Researcher: This site asks a binder to do two jobs at once. The exposed strands offer greasy side chains and open backbone, which favour snug, nonpolar packing. Around them sit acids and bases, so a charge on the binder can find a partner in one spot and a rival close by. The target is the ATP synthase epsilon chain from Pseudomonadota, and the binder is a 63-residue minibinder with a loop leading into two helices.
Target sequence: MHLEVMLPSSVFGRYDEVESVVLETPEGSFGLLPHRRDCVAALEPGILTYTQKGQATSYLAVDEGVMVKKGQQVRVSVRNAHSGDDLEALKQSVLTEFLSLSDKEAEMRSVLARLESGLMRGFKSLTS
Starting binder: NSDFSDFSSSSKKEAKKVKKRLKRFIKEKKKILKKGPNISEEQKKLIKDNIKYLEEMLEILED

Modeller: One caution first: every structure and every verdict here is computed, and no measured affinity backs any of them. The starting binder is the first incumbent. Helix 1 lies over the strands around V40 to A42 and G65 to V66, while helix 2 covers M6 to V11 and V68 to R75.

Researcher: Start in helix 2. True or false: Y53P/M57Y would cost the binder some of its binding to the target.

Modeller: False; binding is predicted to be retained, and the incumbent stays. Y53 packs on the target's V68, K70 and R75 and hydrogen-bonds to the backbone of V68. P53 hardly reaches V68 or R75. Y57, however, replaces a methionine that packs on V68 and K70, and it packs on D38, C39, V40 and V68, with hydrogen bonds to the backbone of C39 and K69. The binder's F7 and L61 lose V40. Perhaps the new tyrosine offsets what the proline gives up.

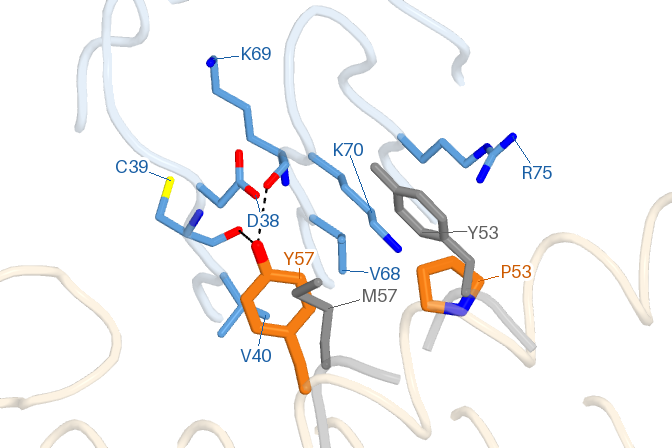
Trial 1, Y53P/M57Y: old side chains are gray, new ones orange, and target residues, including C39, V40, V68 and R75, blue. Only one of the repeated predictions is pictured each time, with dashes for its possible hydrogen bonds; only those that persist from model to model count as bonds in the text.

Researcher: What's the likely effect of F25L/L46M, one mutation in each helix?

Modeller: Likely a large loss in binding, by the model's estimate, so the incumbent stands. F25 packs on the target's G65, V66 and S77; L46 packs on M6, S10 and V11. The variant has no pose that can be trusted, so its new contacts are unknown. Leucine is smaller than phenylalanine and has no aromatic ring, which may leave G65 and V66 less well covered, but the pair doesn't show which mutation does the harm.

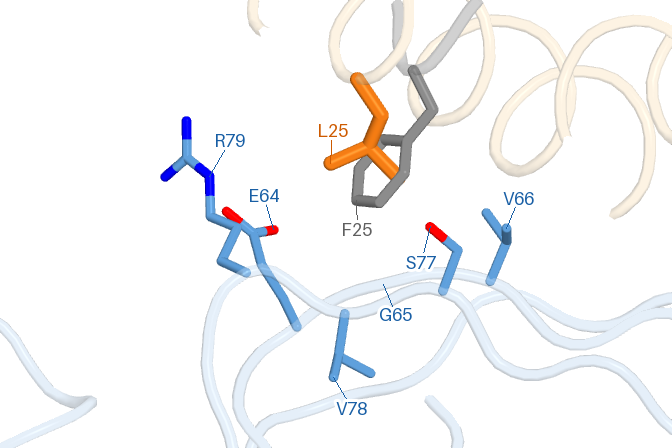
Trial 2, F25L, near G65, V66 and S77 of the target.

Researcher: And what's the verdict on D49H/L61E, both in helix 2?

Modeller: Unfavourable, with weaker binding predicted; the incumbent is kept. D49 forms a salt bridge with the target's R75, and L61 packs on V40. The model can't place the variant reliably. A plausible reading is that histidine is a poor replacement for an acid facing arginine, and that glutamate brings charge to a greasy contact. The two effects can't be separated.

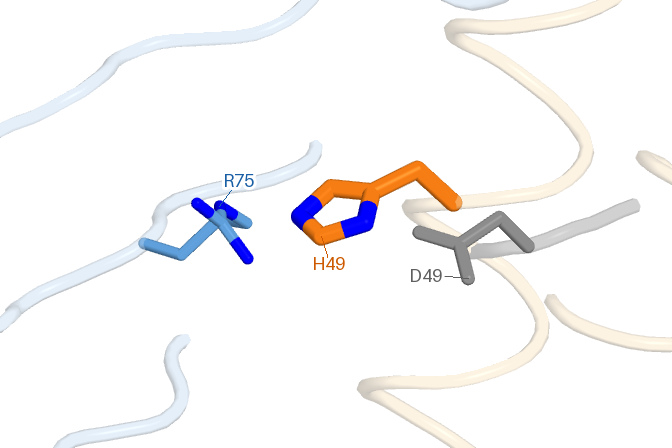
Trial 3, D49H, facing R75 of the target.

Researcher: Back to position 25, this time by itself. Is the F25S variant worse at binding than the incumbent?

Modeller: Yes, it's predicted to be worse, and the incumbent remains. With a single mutation, the loss belongs to this position. F25 in helix 1 packs on G65, V66 and S77, and the serine variant yields no dependable pose. Serine is small and polar, so it probably can't fill the space the ring occupies.

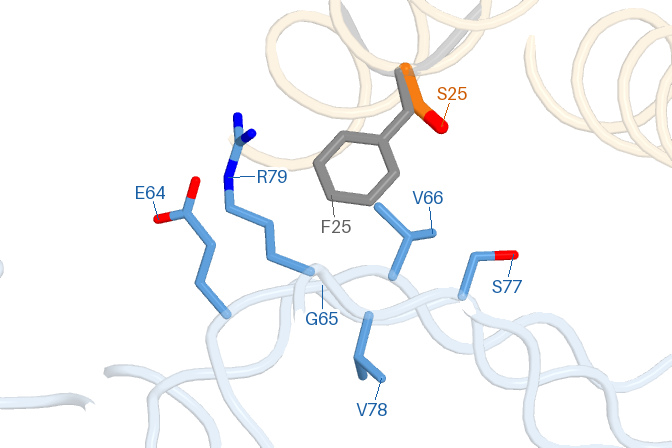
Trial 4, F25S, laid onto the earlier design's pose near G65, V66 and S77.

Researcher: True or false: E14N/L61Q would cost the binder some of its binding.

Modeller: False; the forecast is that binding is retained, and the incumbent doesn't change. E14, in helix 1, packs on the target's E27 despite the like charge. N14 takes that charge away but only grazes E27. At the end of helix 2, Q61 still packs on V40, as L61 does. The binder's L46 loses S10. Relief from repulsion may be balanced by thinner packing.

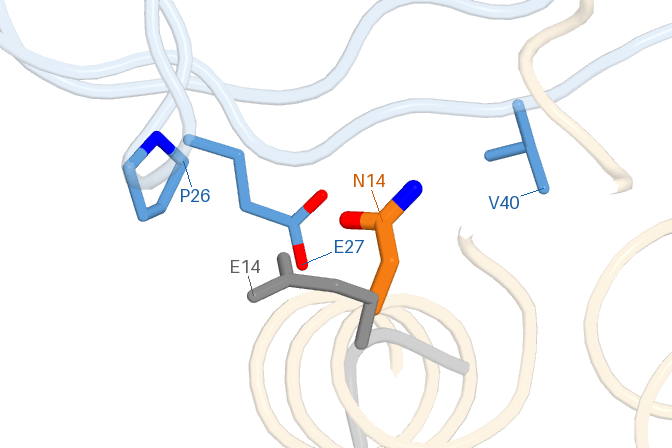
Trial 5, E14N, near P26, E27 and V40 of the target.

Researcher: What's the likely effect of Q43R, at the start of helix 2?

Modeller: Likely a loss in binding, on the model's reckoning, so the incumbent holds. Q43's side chain hydrogen-bonds to the backbone of the target's S9. Where R43 goes is unclear, as its pose isn't reliable. Arginine is longer and charged, and may not fit where a neutral side chain serves. This is a single mutation, so the loss is its own.

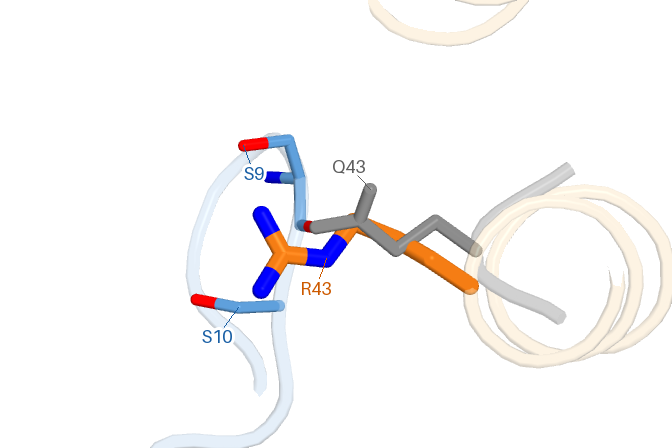
Trial 6, Q43R, near S9 and S10 of the target.

Researcher: What's the verdict on D3N/Y53F, one in the loop and one in helix 2?

Modeller: Unfavourable: weaker binding is predicted, and the incumbent carries on. D3 forms a salt bridge with the target's R37, which a neutral asparagine can't do. Y53 packs on V68, K70 and R75 and hydrogen-bonds to the backbone of V68; phenylalanine keeps the ring but lacks the hydroxyl. Either loss could matter. The variant's own contacts are too uncertain to read.

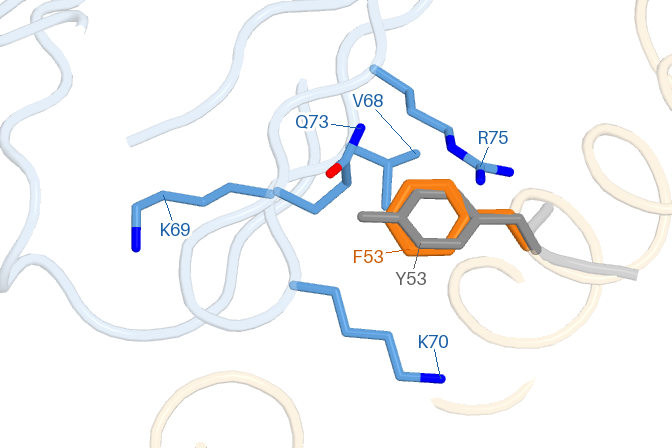
Trial 7, Y53F, laid onto the earlier design's pose near V68, K70 and R75.

Researcher: Is the D49N/L54K variant worse at binding than the incumbent?

Modeller: Yes, far worse by prediction, and the incumbent is retained. D49 has its salt bridge with R75, and L54 lies at the edge of the target's V66 and V68, in only slight contact. No credible pose emerges for the variant. Asparagine has no charge to offer R75, and lysine brings one close to two valines; both changes look unhelpful, though neither is tested alone.

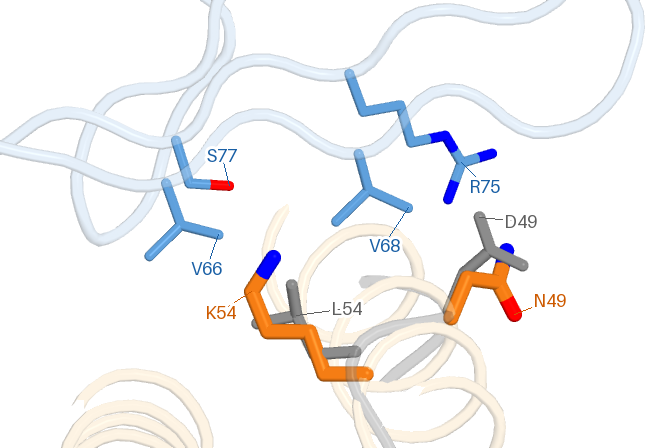
Trial 8, D49N/L54K, laid onto the earlier design's pose near V66, V68 and R75.

Researcher: Now the middle of helix 1. True or false: R21L would cost the binder some of its binding.

Modeller: True, binding is expected to be lost, and the incumbent stays put. R21 packs on A42 and V66, hydrogen-bonds to the backbone of L43 and G65, and forms salt bridges with the target's E44 and E64. The model is unsure how L21 sits. Leucine might still pack, but it can't make the hydrogen bonds or pair with the acids, which probably explains the loss from this lone mutation.

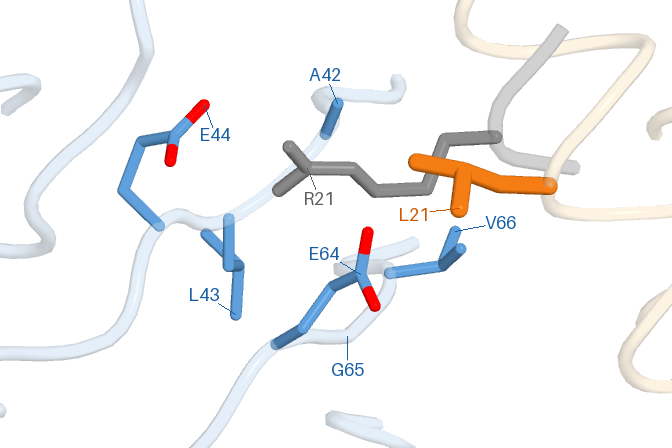
Trial 9, R21L, near A42, E44, E64 and V66 of the target.

Researcher: What's the likely effect of L46I/N50T in helix 2?

Modeller: Likely no real change, according to the prediction, so the incumbent is the same. L46 packs on M6, S10 and V11; I46 keeps M6 and V11 but drops S10. N50 packs on M6 and hydrogen-bonds to S77, whereas T50 comes only lightly near both. Isoleucine is about as large and greasy as leucine, which may be why that side holds up. The contacts don't show why the weaker touch at 50 costs so little.

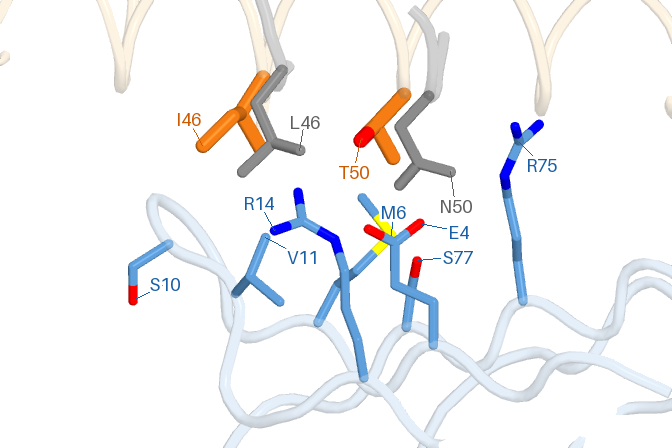
Trial 10, L46I/N50T, near M6, S10, V11 and S77 of the target.

Researcher: What's the verdict on F7L/V18E, in the loop and helix 1?

Modeller: Unfavourable, with much weaker binding predicted; the incumbent survives. F7 packs on the target's V40, and V18 packs on V40 and A41. The variant's arrangement is too doubtful to describe. Glutamate puts a negative charge against a nonpolar surface, a likely problem, while leucine gives up F7's ring. The shares of blame remain open.

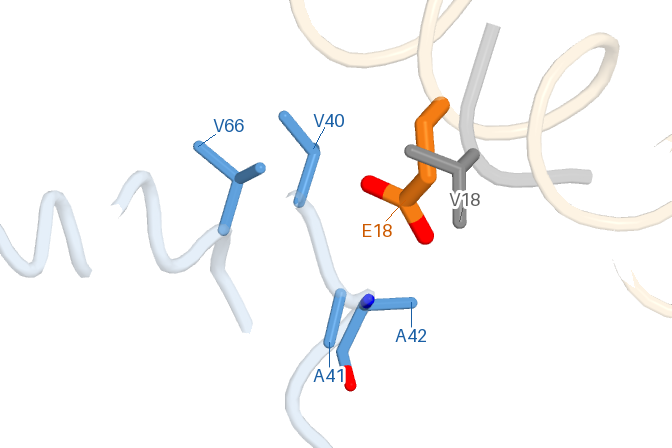
Trial 11, V18E, near V40, A41 and A42 of the target.

Researcher: Is the K29D variant, in helix 1, worse at binding than the incumbent?

Modeller: No, it's predicted to be better, and it becomes the new incumbent. K29 has only faint contact with the target's L7, P8 and S77. D29 forms a salt bridge with R79, so an acid now faces a base. The whole pose shifts too: R24 no longer crowds R79 with like charge, R21 adds packing on G65, and E14 leaves E27 to pack on A41 and hydrogen-bond to the backbone of A42. The better charge match is the likely reason, perhaps helped by that shift.

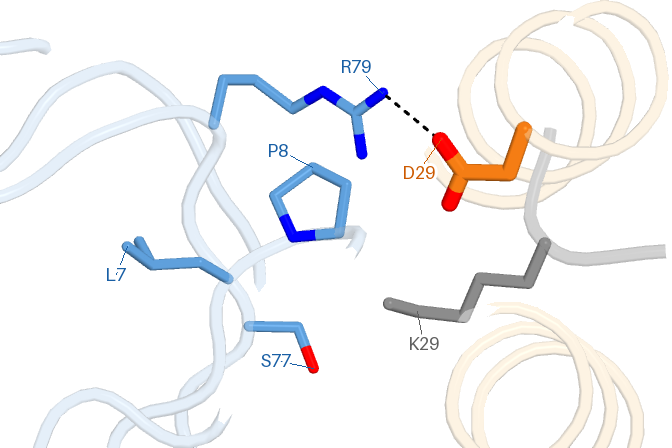
Trial 12, K29D, near L7, P8, S77 and R79 of the target.

Researcher: With D29 in place, true or false: F4Y/L54V would cost the binder some of its binding.

Modeller: True, binding is predicted to fall, so the K29D design remains the incumbent. The contacts explain little here. F4, in the loop, has no lasting contact with the target, and L54 only brushes V66 and S77. The variant's pose is not secure. Valine is smaller than leucine and may reach less, but that's a guess, and Y4 could be to blame instead.

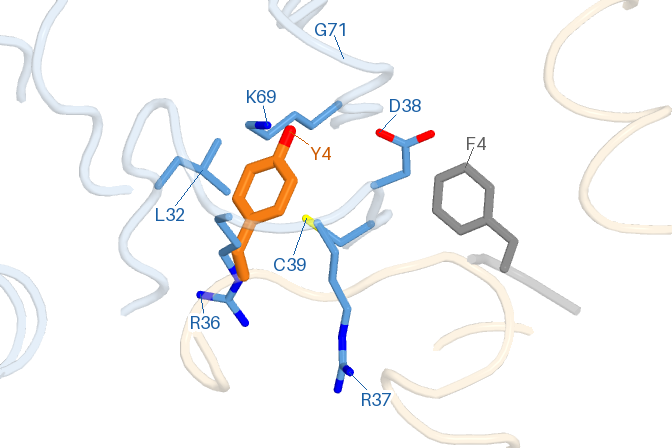
Trial 13, F4Y, laid onto the earlier design's pose near R37, D38, C39 and K69.

Researcher: What's the likely effect of L46H/L54Y, both in helix 2?

Modeller: Likely a gain in binding, the model says, and this pair joins K29D in the new incumbent. L46 now packs only on S9; H46 packs on S9, S10 and V11. L54's faint touch on V66 and S77 becomes Y54's packing on S77. In a shifted pose, F7 packs on D38, Q43 packs on S9, and N50 hydrogen-bonds to the backbone of L7. Ring side chains that can be both polar and flat may suit this serine-rich edge, but the two mutations share the credit.

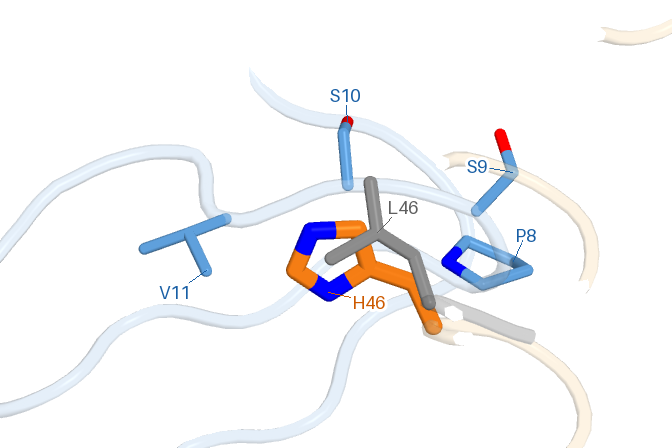
Trial 14, L46H, near P8, S9, S10 and V11 of the target.

Researcher: What's the verdict on I47S, right beside the new histidine?

Modeller: Unfavourable, with weaker binding predicted; the incumbent is unchanged. I47 packs on the target's S9, while S47 just skims P8. Elsewhere F4 gains C39 and V40, and K17 gains P26, but D29 loses its salt bridge with R79 and N50 its hydrogen bond to the backbone of L7. Serine is smaller and less greasy than isoleucine, so it probably packs less well. Only this position is mutated.

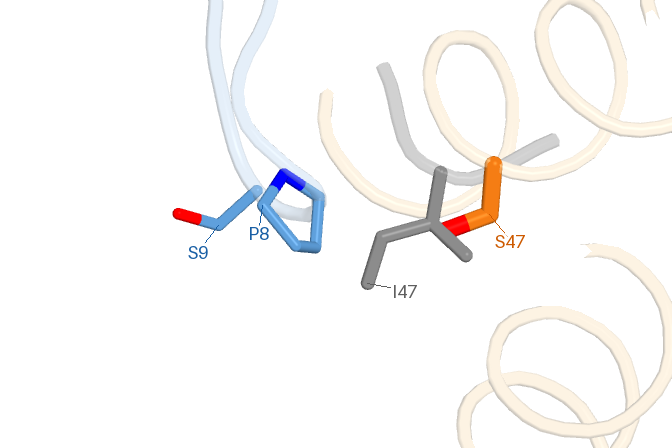
Trial 15, I47S, near P8 and S9 of the target.

Researcher: Is the R21I/Y53P variant worse at binding than the incumbent?

Modeller: Yes, much worse by prediction, and the incumbent stands. R21 still hydrogen-bonds to the backbone of L43 and G65 and bridges E44 and E64; Y53 packs on R75. The variant can't be posed with assurance. Isoleucine, like leucine earlier, has no charge for those acids. P53 is tolerated alongside M57Y, so R21I is the stronger suspect, though not a proven one.

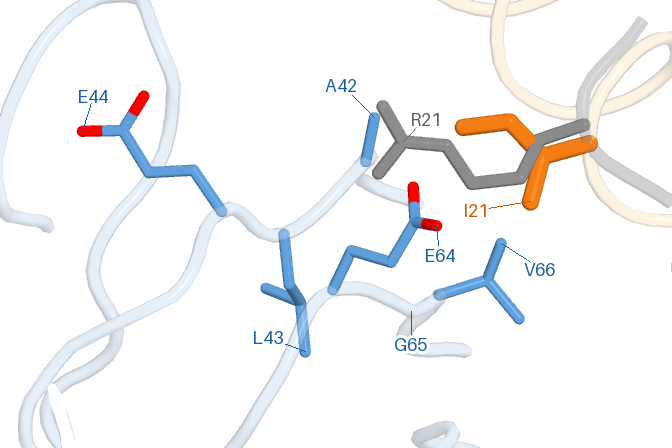
Trial 16, R21I, near L43, E44, E64 and G65 of the target.

Researcher: True or false: L22K/R24V, in helix 1, would cost the binder some of its binding.

Modeller: True, and the predicted loss is large; the incumbent keeps its place. L22 packs on the target's V66, and R24 forms a salt bridge with E64. The pair seems to swap the chemistry the wrong way round: a charged lysine goes to the valine, and a greasy valine to the acid. With no trustworthy pose, that remains an inference, and the damage can't be divided.

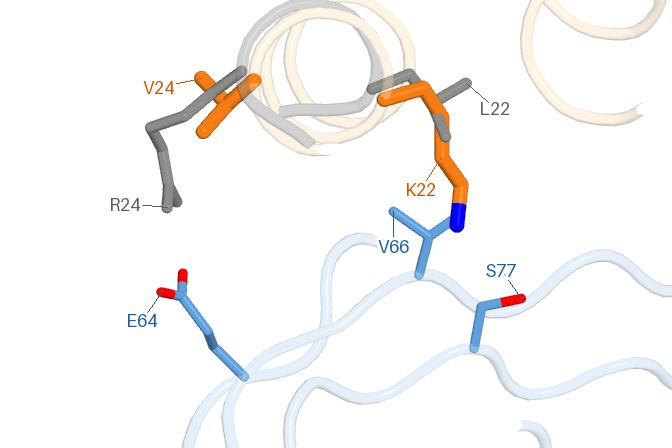
Trial 17, L22K/R24V, laid onto the earlier design's pose near E64, V66 and S77.

Researcher: What's the likely effect of F4S/D29G?

Modeller: Likely a loss in binding, on the computed ranking, so the incumbent persists. F4 lightly touches K70, and S4 has no stable contact. D29 has its salt bridge with R79, which glycine, lacking a side chain, can't make. R24 again sits near R79 with like charge, F25 loses E64, and N50 loses a hydrogen bond to R75. The missing acid is a reasonable suspect, but F4S may contribute.

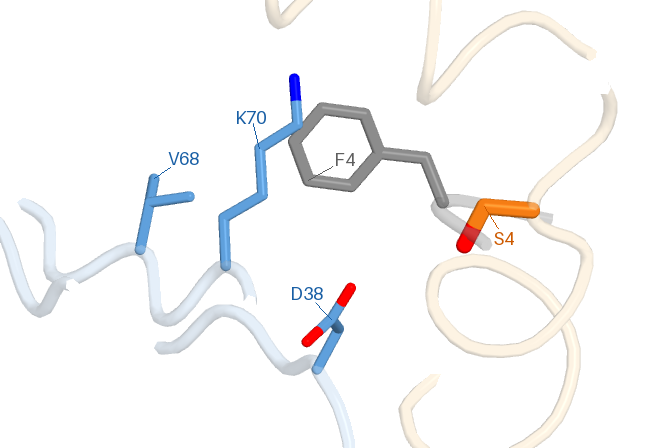
Trial 18, F4S, near D38, V68 and K70 of the target.

Researcher: What's the verdict on E14M/K17R, in helix 1?

Modeller: Favourable: binding is predicted to improve, and the pair enters the incumbent. E14 packs on A41 and hydrogen-bonds to the backbone of A42. M14 gives up that bond but packs on E27, A41 and A42. K17 packs on A42 and bridges E44; R17 instead packs on P26 and bridges E27. A greasy side chain over the alanines and a base beside E27 look like a sensible division of labour, though the gain belongs to the pair.

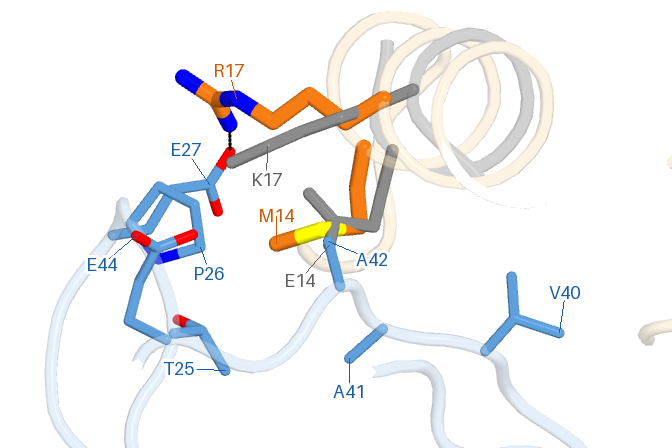
Trial 19, E14M/K17R, near P26, E27, A41, A42 and E44 of the target.

Researcher: Which design comes out best overall, and how does it compare with the start?

Modeller: The current incumbent, carrying E14M, K17R, K29D, L46H and L54Y. It's predicted to bind far better than the starting design, with a confident modelled interface.
Final binder: NSDFSDFSSSSKKMAKRVKKRLKRFIKEDKKILKKGPNISEEQKKHIKDNIKYYEEMLEILED

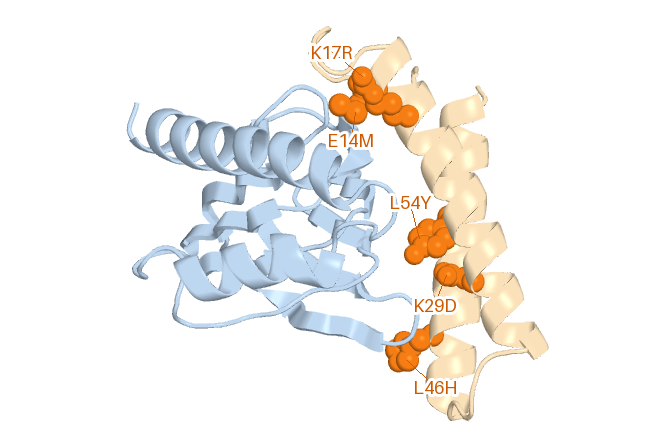
The whole final complex, target pale blue and binder pale orange, with the side chains that differ from the start shown as orange spheres.

Researcher: What, then, does this target want from a binder?

Modeller: In helix 1, the predictions favor an arginine at 21, between E44 and E64; leucine alone loses binding, and isoleucine does so in a pair. They favor a large aromatic at 25, since serine alone fails and leucine fails in company. An acid at 29 suits R79. Nonpolar residues at 18 and 22 fit V40 to A42 and V66, and arginine at 24 fits E64, though the evidence against replacing them comes from paired mutations. M14 with R17 is favored as a pair; E14N, tried with L61Q, changes little.

In helix 2, I47 is favored over serine and Q43 over arginine, both near S9. H46 and Y54 gain together; position 46 also accepts isoleucine in a neutral pair, while lysine and valine at 54 appear only in losing ones. An acid at 49 may help near R75, as both replacements lose in pairs. Position 53 is less clear: proline is tolerated beside M57Y but not beside R21I, and phenylalanine loses alongside D3N.

What to avoid, on these predictions, is charge set against the valines and alanines, a base crowding R79, and small or greasy replacements where an arginine meets the target's acids. Match the greasy strands with greasy bulk, and give each charge its opposite.